# A nanobody against an Eggerthellales CDP-alcohol phosphatidyltransferase

An aspartate on a short helix marks this site, with a glutamate beside it and a loop from the start of the chain nearby. The target is a CDP-alcohol phosphatidyltransferase from Eggerthellales, possibly just one domain of it, and the binder is a 114-residue nanobody. Every structure here is predicted, and every outcome is computed from those structures rather than measured.

Target sequence: MGRQSDEALKLADIDELIHYLMQNHSAYMQWSEVTYYLTDANDIYWRAQNTNELNEKGHFVDCSELIASIREFVDLPFMEGNRSIRDVFDEATFYASVKIDGQGTPVPVI

Starting nanobody: DVQLQESGGGLVQAGGSLRLSCAASGSIDDLVRMGWWRQAPGKEREFVARINFRGSIKLADSVKGRFTISIDSAENTLALQMNRLKPEDTAVYYCFAVKNGEYWGQGTQVTVSS

The two are predicted to dock like this:
Amino acid sequence: MGRQSDEALKLADIDELIHYLMQNHSAYMQWSEVTYYLTDANDIYWRAQNTNELNEKGHFVDCSELIASIREFVDLPFMEGNRSIRDVFDEATFYASVKIDGQGTPVPVI
Amino acid sequence: DVQLQESGGGLVQAGGSLRLSCAASGSIDDLVRMGWWRQAPGKEREFVARINFRGSIKLADSVKGRFTISIDSAENTLALQMNRLKPEDTAVYYCFAVKNGEYWGQGTQVTVSS
Repeated sequence: MGRQSDEALKLADIDELIHYLMQNHSAYMQWSEVTYYLTDANDIYWRAQNTNELNEKGHFVDCSELIASIREFVDLPFMEGNRSIRDVFDEATFYASVKIDGQGTPVPVI
Repeated sequence: DVQLQESGGGLVQAGGSLRLSCAASGSIDDLVRMGWWRQAPGKEREFVARINFRGSIKLADSVKGRFTISIDSAENTLALQMNRLKPEDTAVYYCFAVKNGEYWGQGTQVTVSS
């Protein structure tokens, strides 16, 4: 399992986020003092997990339904105030999911 | 950390103009995006305008054609030019920025009298 990168991703708009997720399969989104883990499940479905909550196995708790379309996923209203990723994009900060390689360098989790 | 300080608020007649400024403590070139939100008494904070690191601008429908957002790199400030002001533009205006988190100024009052 990866961790949140130190530097924020520079994503100009929602389309760049979509492209990033299709290429990298995950990202962290920080909004309203909550950090969400945005990720695919089995390369089939997308979901958001609340990183402030762990289940009994120590994994992040799902806070959205699973959805196959990335474009529908970014419009899914799973956050406070019935808000979607698209609705909060301009307020949010995004980070890569990284792991430390054998040389101690952060690299994307793919 | 990014510290933001708004200025330029005040009282203005309907149809008038006002220019808000937001000074940032670090280089604006390091930010992902900057912008303005506003909050009227008894209402939720609402989006007004933002400019991102590629220079792309987004404006709320209610202010399109009347408000202009810009960055002055030499002064390291964000500006909001507000023209043809209406009483419904009355609010506290907050500067915001995104870098490694979201940062907000303390707000500046804009009051538009009829």

Numbering runs sequentially along each chain, not by an antibody scheme. The aspartate is the target's Asp90, which faces the binder's Arg33, Arg50 and Lys58. The binder's CDR2 lies along the target loop around Ala12, while CDR3 meets the strand carrying Thr93. Each design makes its swaps on the current lead, the best design so far, and is compared with it.

## CDR1, CDR2 and the target's N-terminal loop

Given arginine 33 to histidine, the model expects diminished binding. In CDR1, Arg33 hydrogen-bonds to the backbone of the target's Phe89, Asp90 and Ala92 and rests against the first two. The histidine variant cannot be placed with confidence, probably because a short ring lacks arginine's reach and its spread of hydrogen-bond donors. The starting design remains the current lead.

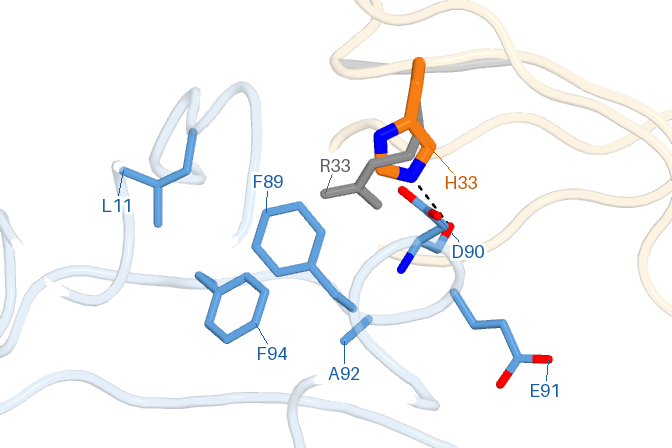
Arginine 33 to histidine near the target's Phe89, Asp90 and Ala92, with the old side chain gray, the new one orange and target residues blue. Throughout, dashed lines are the polar contacts of just the one model drawn; the description keeps to bonds found in a majority of the models.

Binding-wise, the design with valine 32 to isoleucine and serine 56 to glutamate is predicted to be improved. Val32 in CDR1 grazes the target's Leu9, Lys10 and Leu11; the larger isoleucine also brushes Ala8, and neighboring binder Arg33 gains a hydrogen bond to the target's Leu11 backbone. In CDR2, Ser56 has no lasting contact, whereas Glu56 sits near the like charge of the target's Asp13. A closer fit along the loop may outweigh that repulsion, but neither swap is tested alone. Both pass into the current lead.

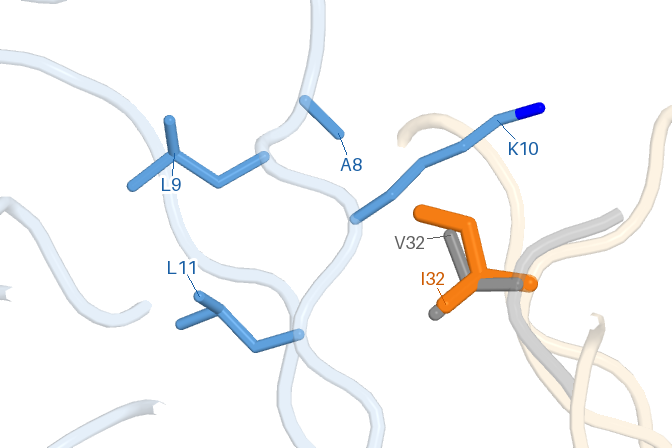
Valine 32 to isoleucine beside the target's Ala8, Leu9, Lys10 and Leu11.

Next come asparagine 52 to glycine and glutamate 56 to asparagine, and predicted affinity worsens. Asn52 in CDR2 hydrogen-bonds to the target's Ala12 backbone, a contact that glycine gives up. Asn56 sheds the repulsion with the target's Asp13 and bonds to Ala12 itself, while the binder's Glu102 comes near the target's like-charged Glu91. The replacement bond may be a poor substitute, or glycine may loosen the loop. Neither swap is kept.

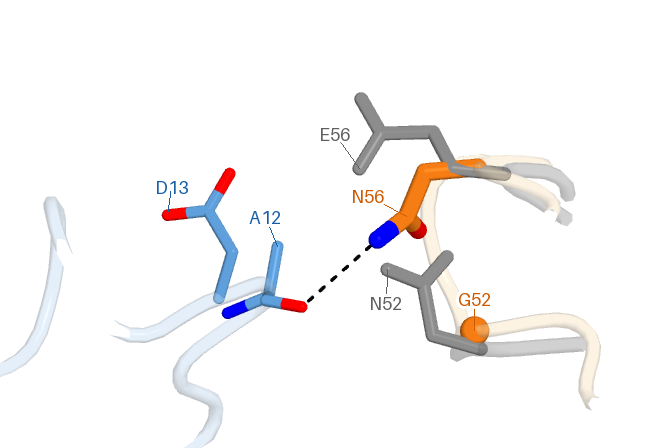
Asparagine 52 to glycine and glutamate 56 to asparagine near the target's Ala12 and Asp13.

With arginine 33 to lysine and asparagine 100 to aspartate, the model expects greatly diminished binding. It finds no reliable arrangement for the pair of proteins. Lysine keeps the charge but lacks the flat guanidinium group with which Arg33 bridges the target's loop and helix. Asn100 in CDR3 hydrogen-bonds to the target's Ala8 backbone, and aspartate cannot donate such a bond. Either loss could be responsible, and both swaps are dropped.

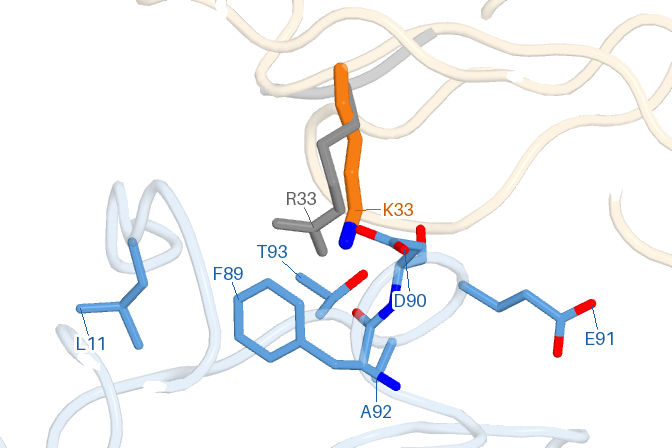
Arginine 33 to lysine, overlaid on the earlier pose, near the target's Leu11, Phe89, Asp90 and Ala92.

In binding terms, the phenylalanine 53 to methionine variant is predicted to be severely impaired. Phe53 in CDR2 lies across the target's Lys10, Leu11 and Ala12, and with methionine the model no longer settles on a binding mode. Both side chains are hydrophobic, which suggests that this loop needs the broad, rigid face of a ring. Phe53 stays.

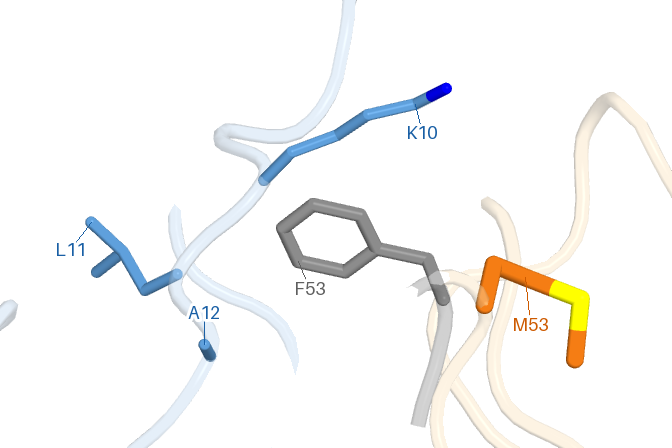
Phenylalanine 53 to methionine, overlaid on the earlier pose, beside the target's Lys10, Leu11 and Ala12.

The next design makes aspartate 30 to serine and methionine 34 to isoleucine, and predicted affinity improves. Neither CDR1 position holds a contact with the target before or after, so contacts do not explain the gain. Removing a negative charge near an acidic target, or changing how the loop is supported, could contribute. The pair joins the current lead.

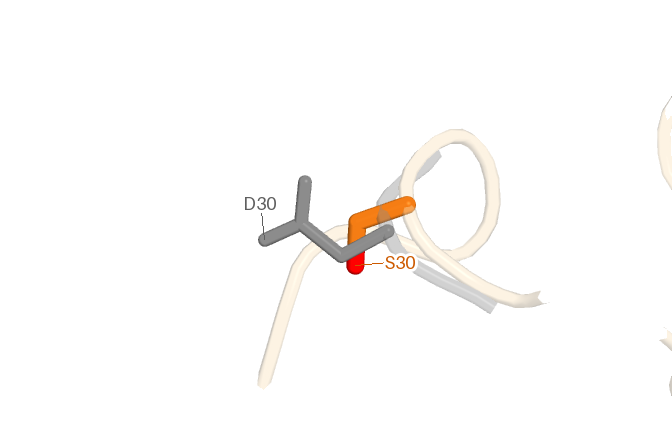
Aspartate 30 to serine, with no target residue close enough to be drawn.

## The acidic helix and its neighbors

Given glutamate 102 to phenylalanine, the model expects improved binding. Glu102 in CDR3 only skims the target's Ser32, Glu33, Glu91 and Thr93, whereas phenylalanine settles against Glu91. The likely benefit is an uncharged surface replacing an acid among other acids. The binder's Gly101 loses its backbone hydrogen bond to the target's Thr93, apparently an affordable cost. This design becomes the current lead.

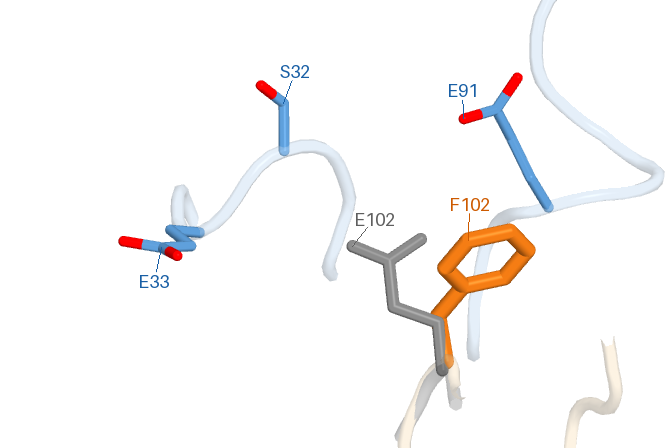
Glutamate 102 to phenylalanine near the target's Ser32, Glu33 and Glu91.

Binding-wise, the arginine 33 to glycine variant is predicted to be badly impaired. Glycine removes the side chain that ties the target's Leu11 to Phe89, Asp90 and Ala92, and no dependable complex emerges. Alongside the histidine result, this suggests that arginine's length and donors hold the two parts of the site to the binder. Arg33 is retained.

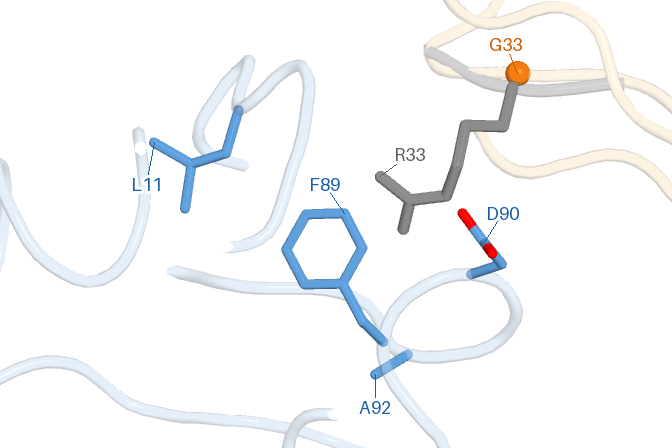
Arginine 33 to glycine, overlaid on the earlier pose, near the target's Leu11, Phe89, Asp90 and Ala92.

The swap of lysine 58 to histidine leaves predicted affinity about the same. Lys58 in CDR2 forms a salt bridge with the target's Asp90, and histidine makes a hydrogen bond instead, while the binder's Asn52 stops nestling against the target's Ala12. A polar partner for Asp90 seems sufficient here, even without a full charge. With no clear gain, the current lead keeps lysine.

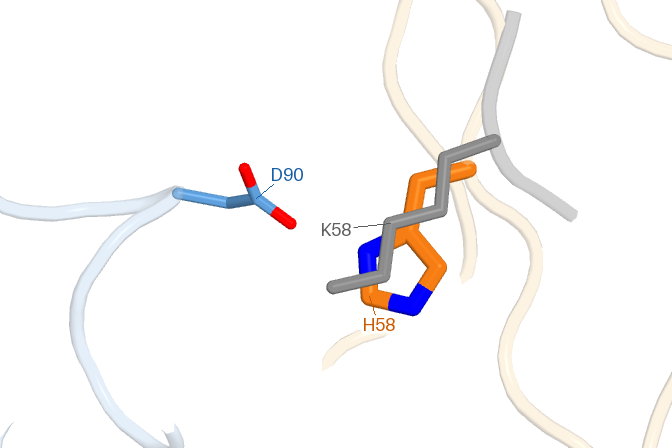
Lysine 58 to histidine beside the target's Asp90.

Given arginine 50 to methionine and phenylalanine 102 to glutamate, the model expects sharply diminished binding. Arg50 in CDR2 presses against the target's Asp90 and forms a salt bridge with it, Phe102 covers the target's Glu91, and without them the binder has no convincing placement. The previous lead carries Glu102 and docks well enough, so the collapse points mainly to methionine, which offers Asp90 no charge. Both swaps are discarded.

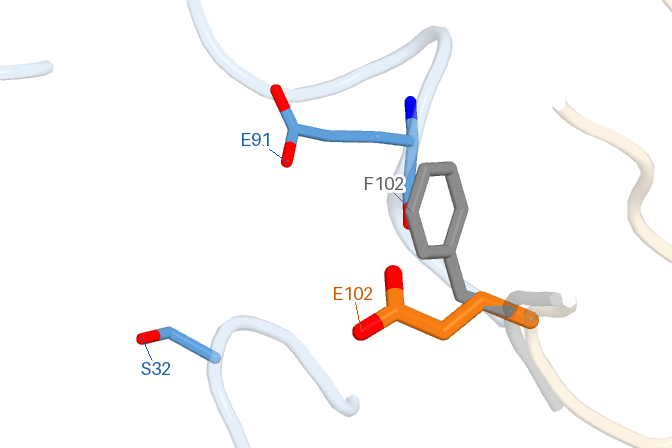
Phenylalanine 102 to glutamate, overlaid on the earlier pose, near the target's Ser32 and Glu91.

For binding, the design with arginine 54 to leucine and lysine 58 to tyrosine is predicted to be heavily impaired. Leucine preserves this CDR2 position's contact with the target's Ala12 but loses the salt bridge to Glu16. Tyrosine trades the salt bridge to the target's Asp90 for a glancing touch. Leaving both acids without these partners plausibly explains the drop, though the shares are unknown. The current lead stands.

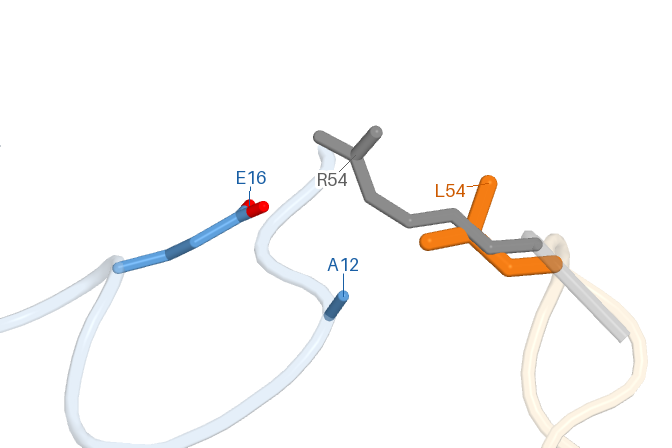
Arginine 54 to leucine near the target's Ala12 and Glu16.

## The strand and the loop edges

With valine 98 to arginine, predicted affinity worsens steeply. Val98 in CDR3 sits against the target's Thr93, and the arginine variant yields no trustworthy pose. Acids lie nearby, but a long charged side chain probably cannot fit where a compact hydrophobic one does. Valine is kept.

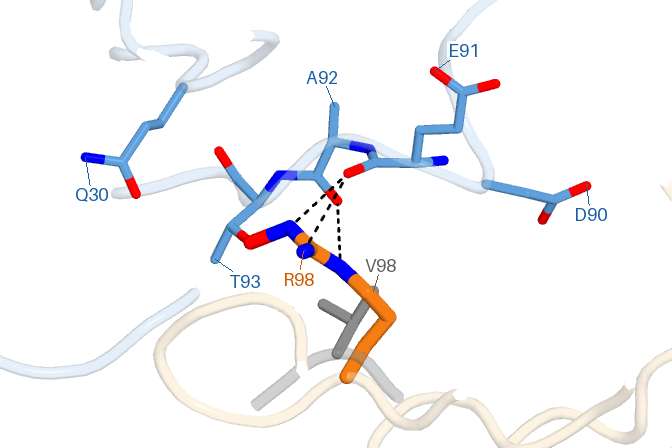
Valine 98 to arginine among the target's Gln30, Asp90, Glu91 and Thr93.

Given arginine 33 to glycine and phenylalanine 53 to arginine, the model expects greatly diminished binding. Both Arg33's backbone bonds and Phe53's cover over the target's Lys10, Leu11 and Ala12 are removed, and the docking becomes uncertain. Glycine 33 does that on its own, so this design shows only that arginine 53 does not rescue it. Neither swap carries forward.

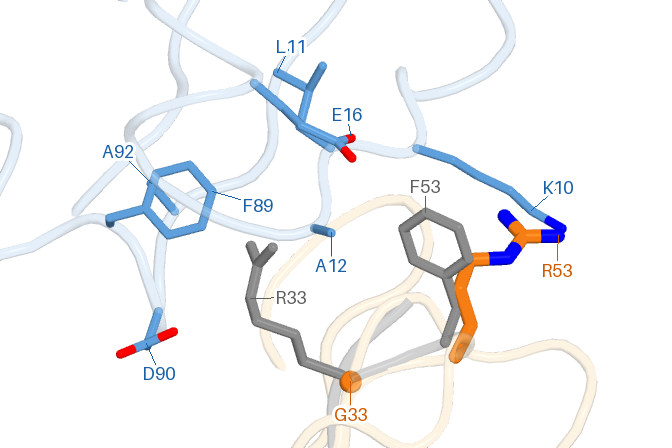
Arginine 33 to glycine and phenylalanine 53 to arginine, overlaid on the earlier pose, near the target's Lys10, Leu11, Ala12 and Asp90.

Binding-wise, the leucine 31 to phenylalanine variant is predicted to be essentially unchanged. Neither side chain at this CDR1 position stays in touch with the target, so the added bulk seems to have nothing to act on. The current lead keeps leucine.

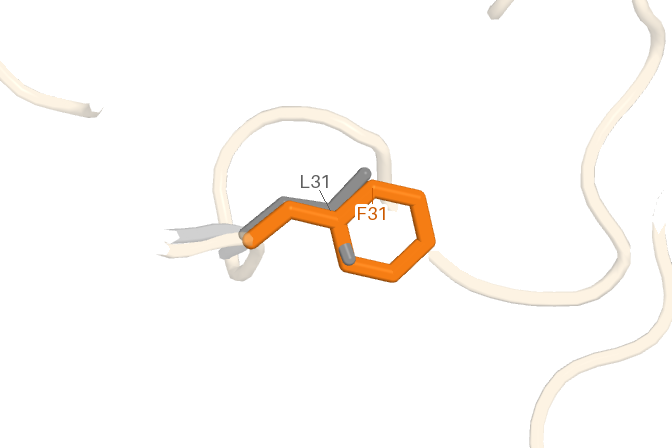
Leucine 31 to phenylalanine, with no target residue close enough to be drawn.

Next come arginine 54 to valine and glycine 101 to serine, and predicted affinity worsens. Valine still meets the target's Ala12 but, like leucine, cannot pair with Glu16. Serine in CDR3 grazes the target's Gln30, Thr93 and Tyr95 just as glycine does. The binder's Asn100 trades its bond to the target's Ala8 for a backbone bond to Tyr95, and binder Asn52 loses its snug fit against Ala12. The missing salt bridge is a plausible cause, though these shifts may contribute. Both swaps are set aside.

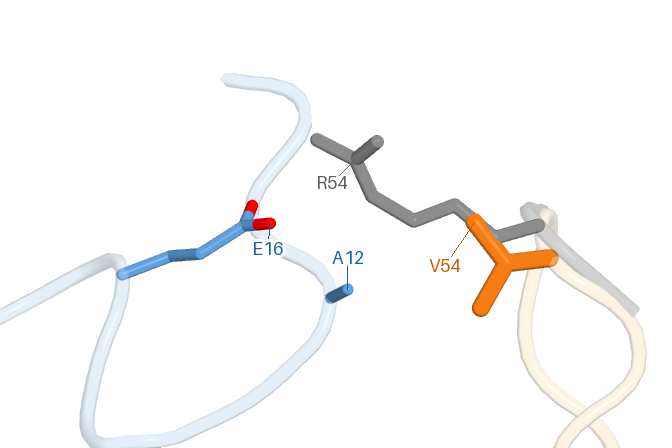
Arginine 54 to valine near the target's Ala12 and Glu16.

Given lysine 58 to tyrosine and asparagine 100 to histidine, the model expects strongly diminished binding. Tyrosine again makes only slight contact with the target's Asp90. His100 bonds through its backbone to the target's Tyr95, in place of asparagine's bond to Ala8. Both designs with Tyr58 fare very poorly, which makes it suspect, but it is never tested alone. The current lead is unchanged.

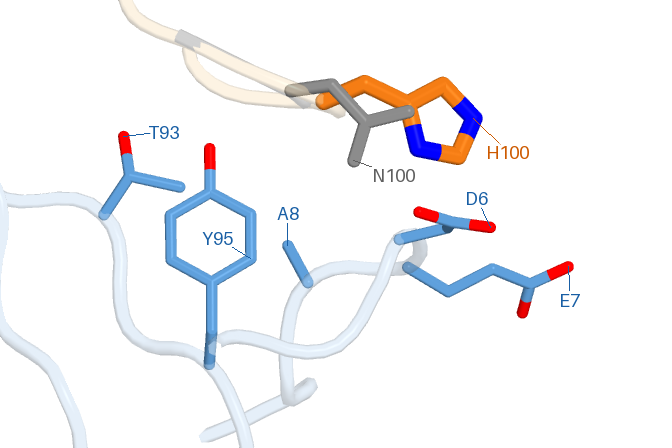
Asparagine 100 to histidine near the target's Ala8, Thr93 and Tyr95.

## The whole interface

The best design carries aspartate 30 to serine, valine 32 to isoleucine, methionine 34 to isoleucine, serine 56 to glutamate and glutamate 102 to phenylalanine. Its predicted binding is far better than the starting design's, and its modelled interface is moderately confident.

Final nanobody: DVQLQESGGGLVQAGGSLRLSCAASGSIDSLIRIGWWRQAPGKEREFVARINFRGEIKLADSVKGRFTISIDSAENTLALQMNRLKPEDTAVYYCFAVKNGFYWGQGTQVTVSS

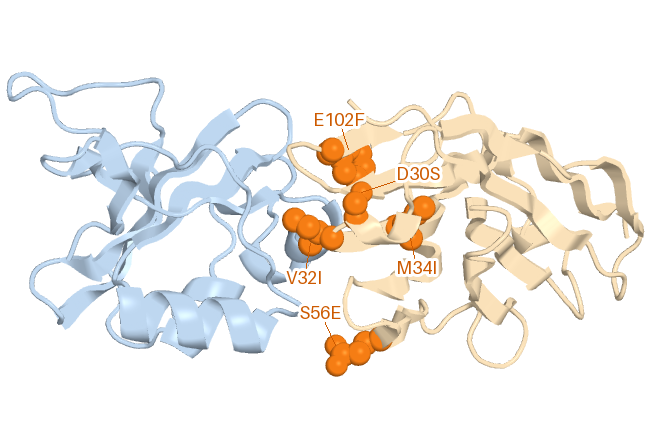
The final complex, with the target pale blue, the binder pale orange and the side chains that differ from the start as orange spheres.

The predictions favor a binder that meets the target's acidic helix with arginines: Arg33 for the backbone around Asp90 and at Leu11, and Arg50 for the Asp90 side chain. Binder position 58 appears to need a polar partner for Asp90, with lysine and histidine performing alike. The final model also has framework contacts that no swap tests: binder Glu44 pairs with target Arg83, binder Arg45 pairs with target Glu91, and binder Phe47 rests on target Asp90.

Along the target's N-terminal loop, the predictions favor an aromatic ring at binder position 53 and, on evidence from paired swaps only, Ile32, backbone-binding Asn52 and Asn100, and Arg54 reaching the target's Glu16. In CDR3 they favor compact Val98 against the target's Thr93 and uncharged Phe102 against its Glu91. They argue against replacing Arg33, Arg50 or Phe53, putting a long charged side chain at 98, returning an acid to 102, or stripping the target's Asp90 and Glu16 of their polar partners.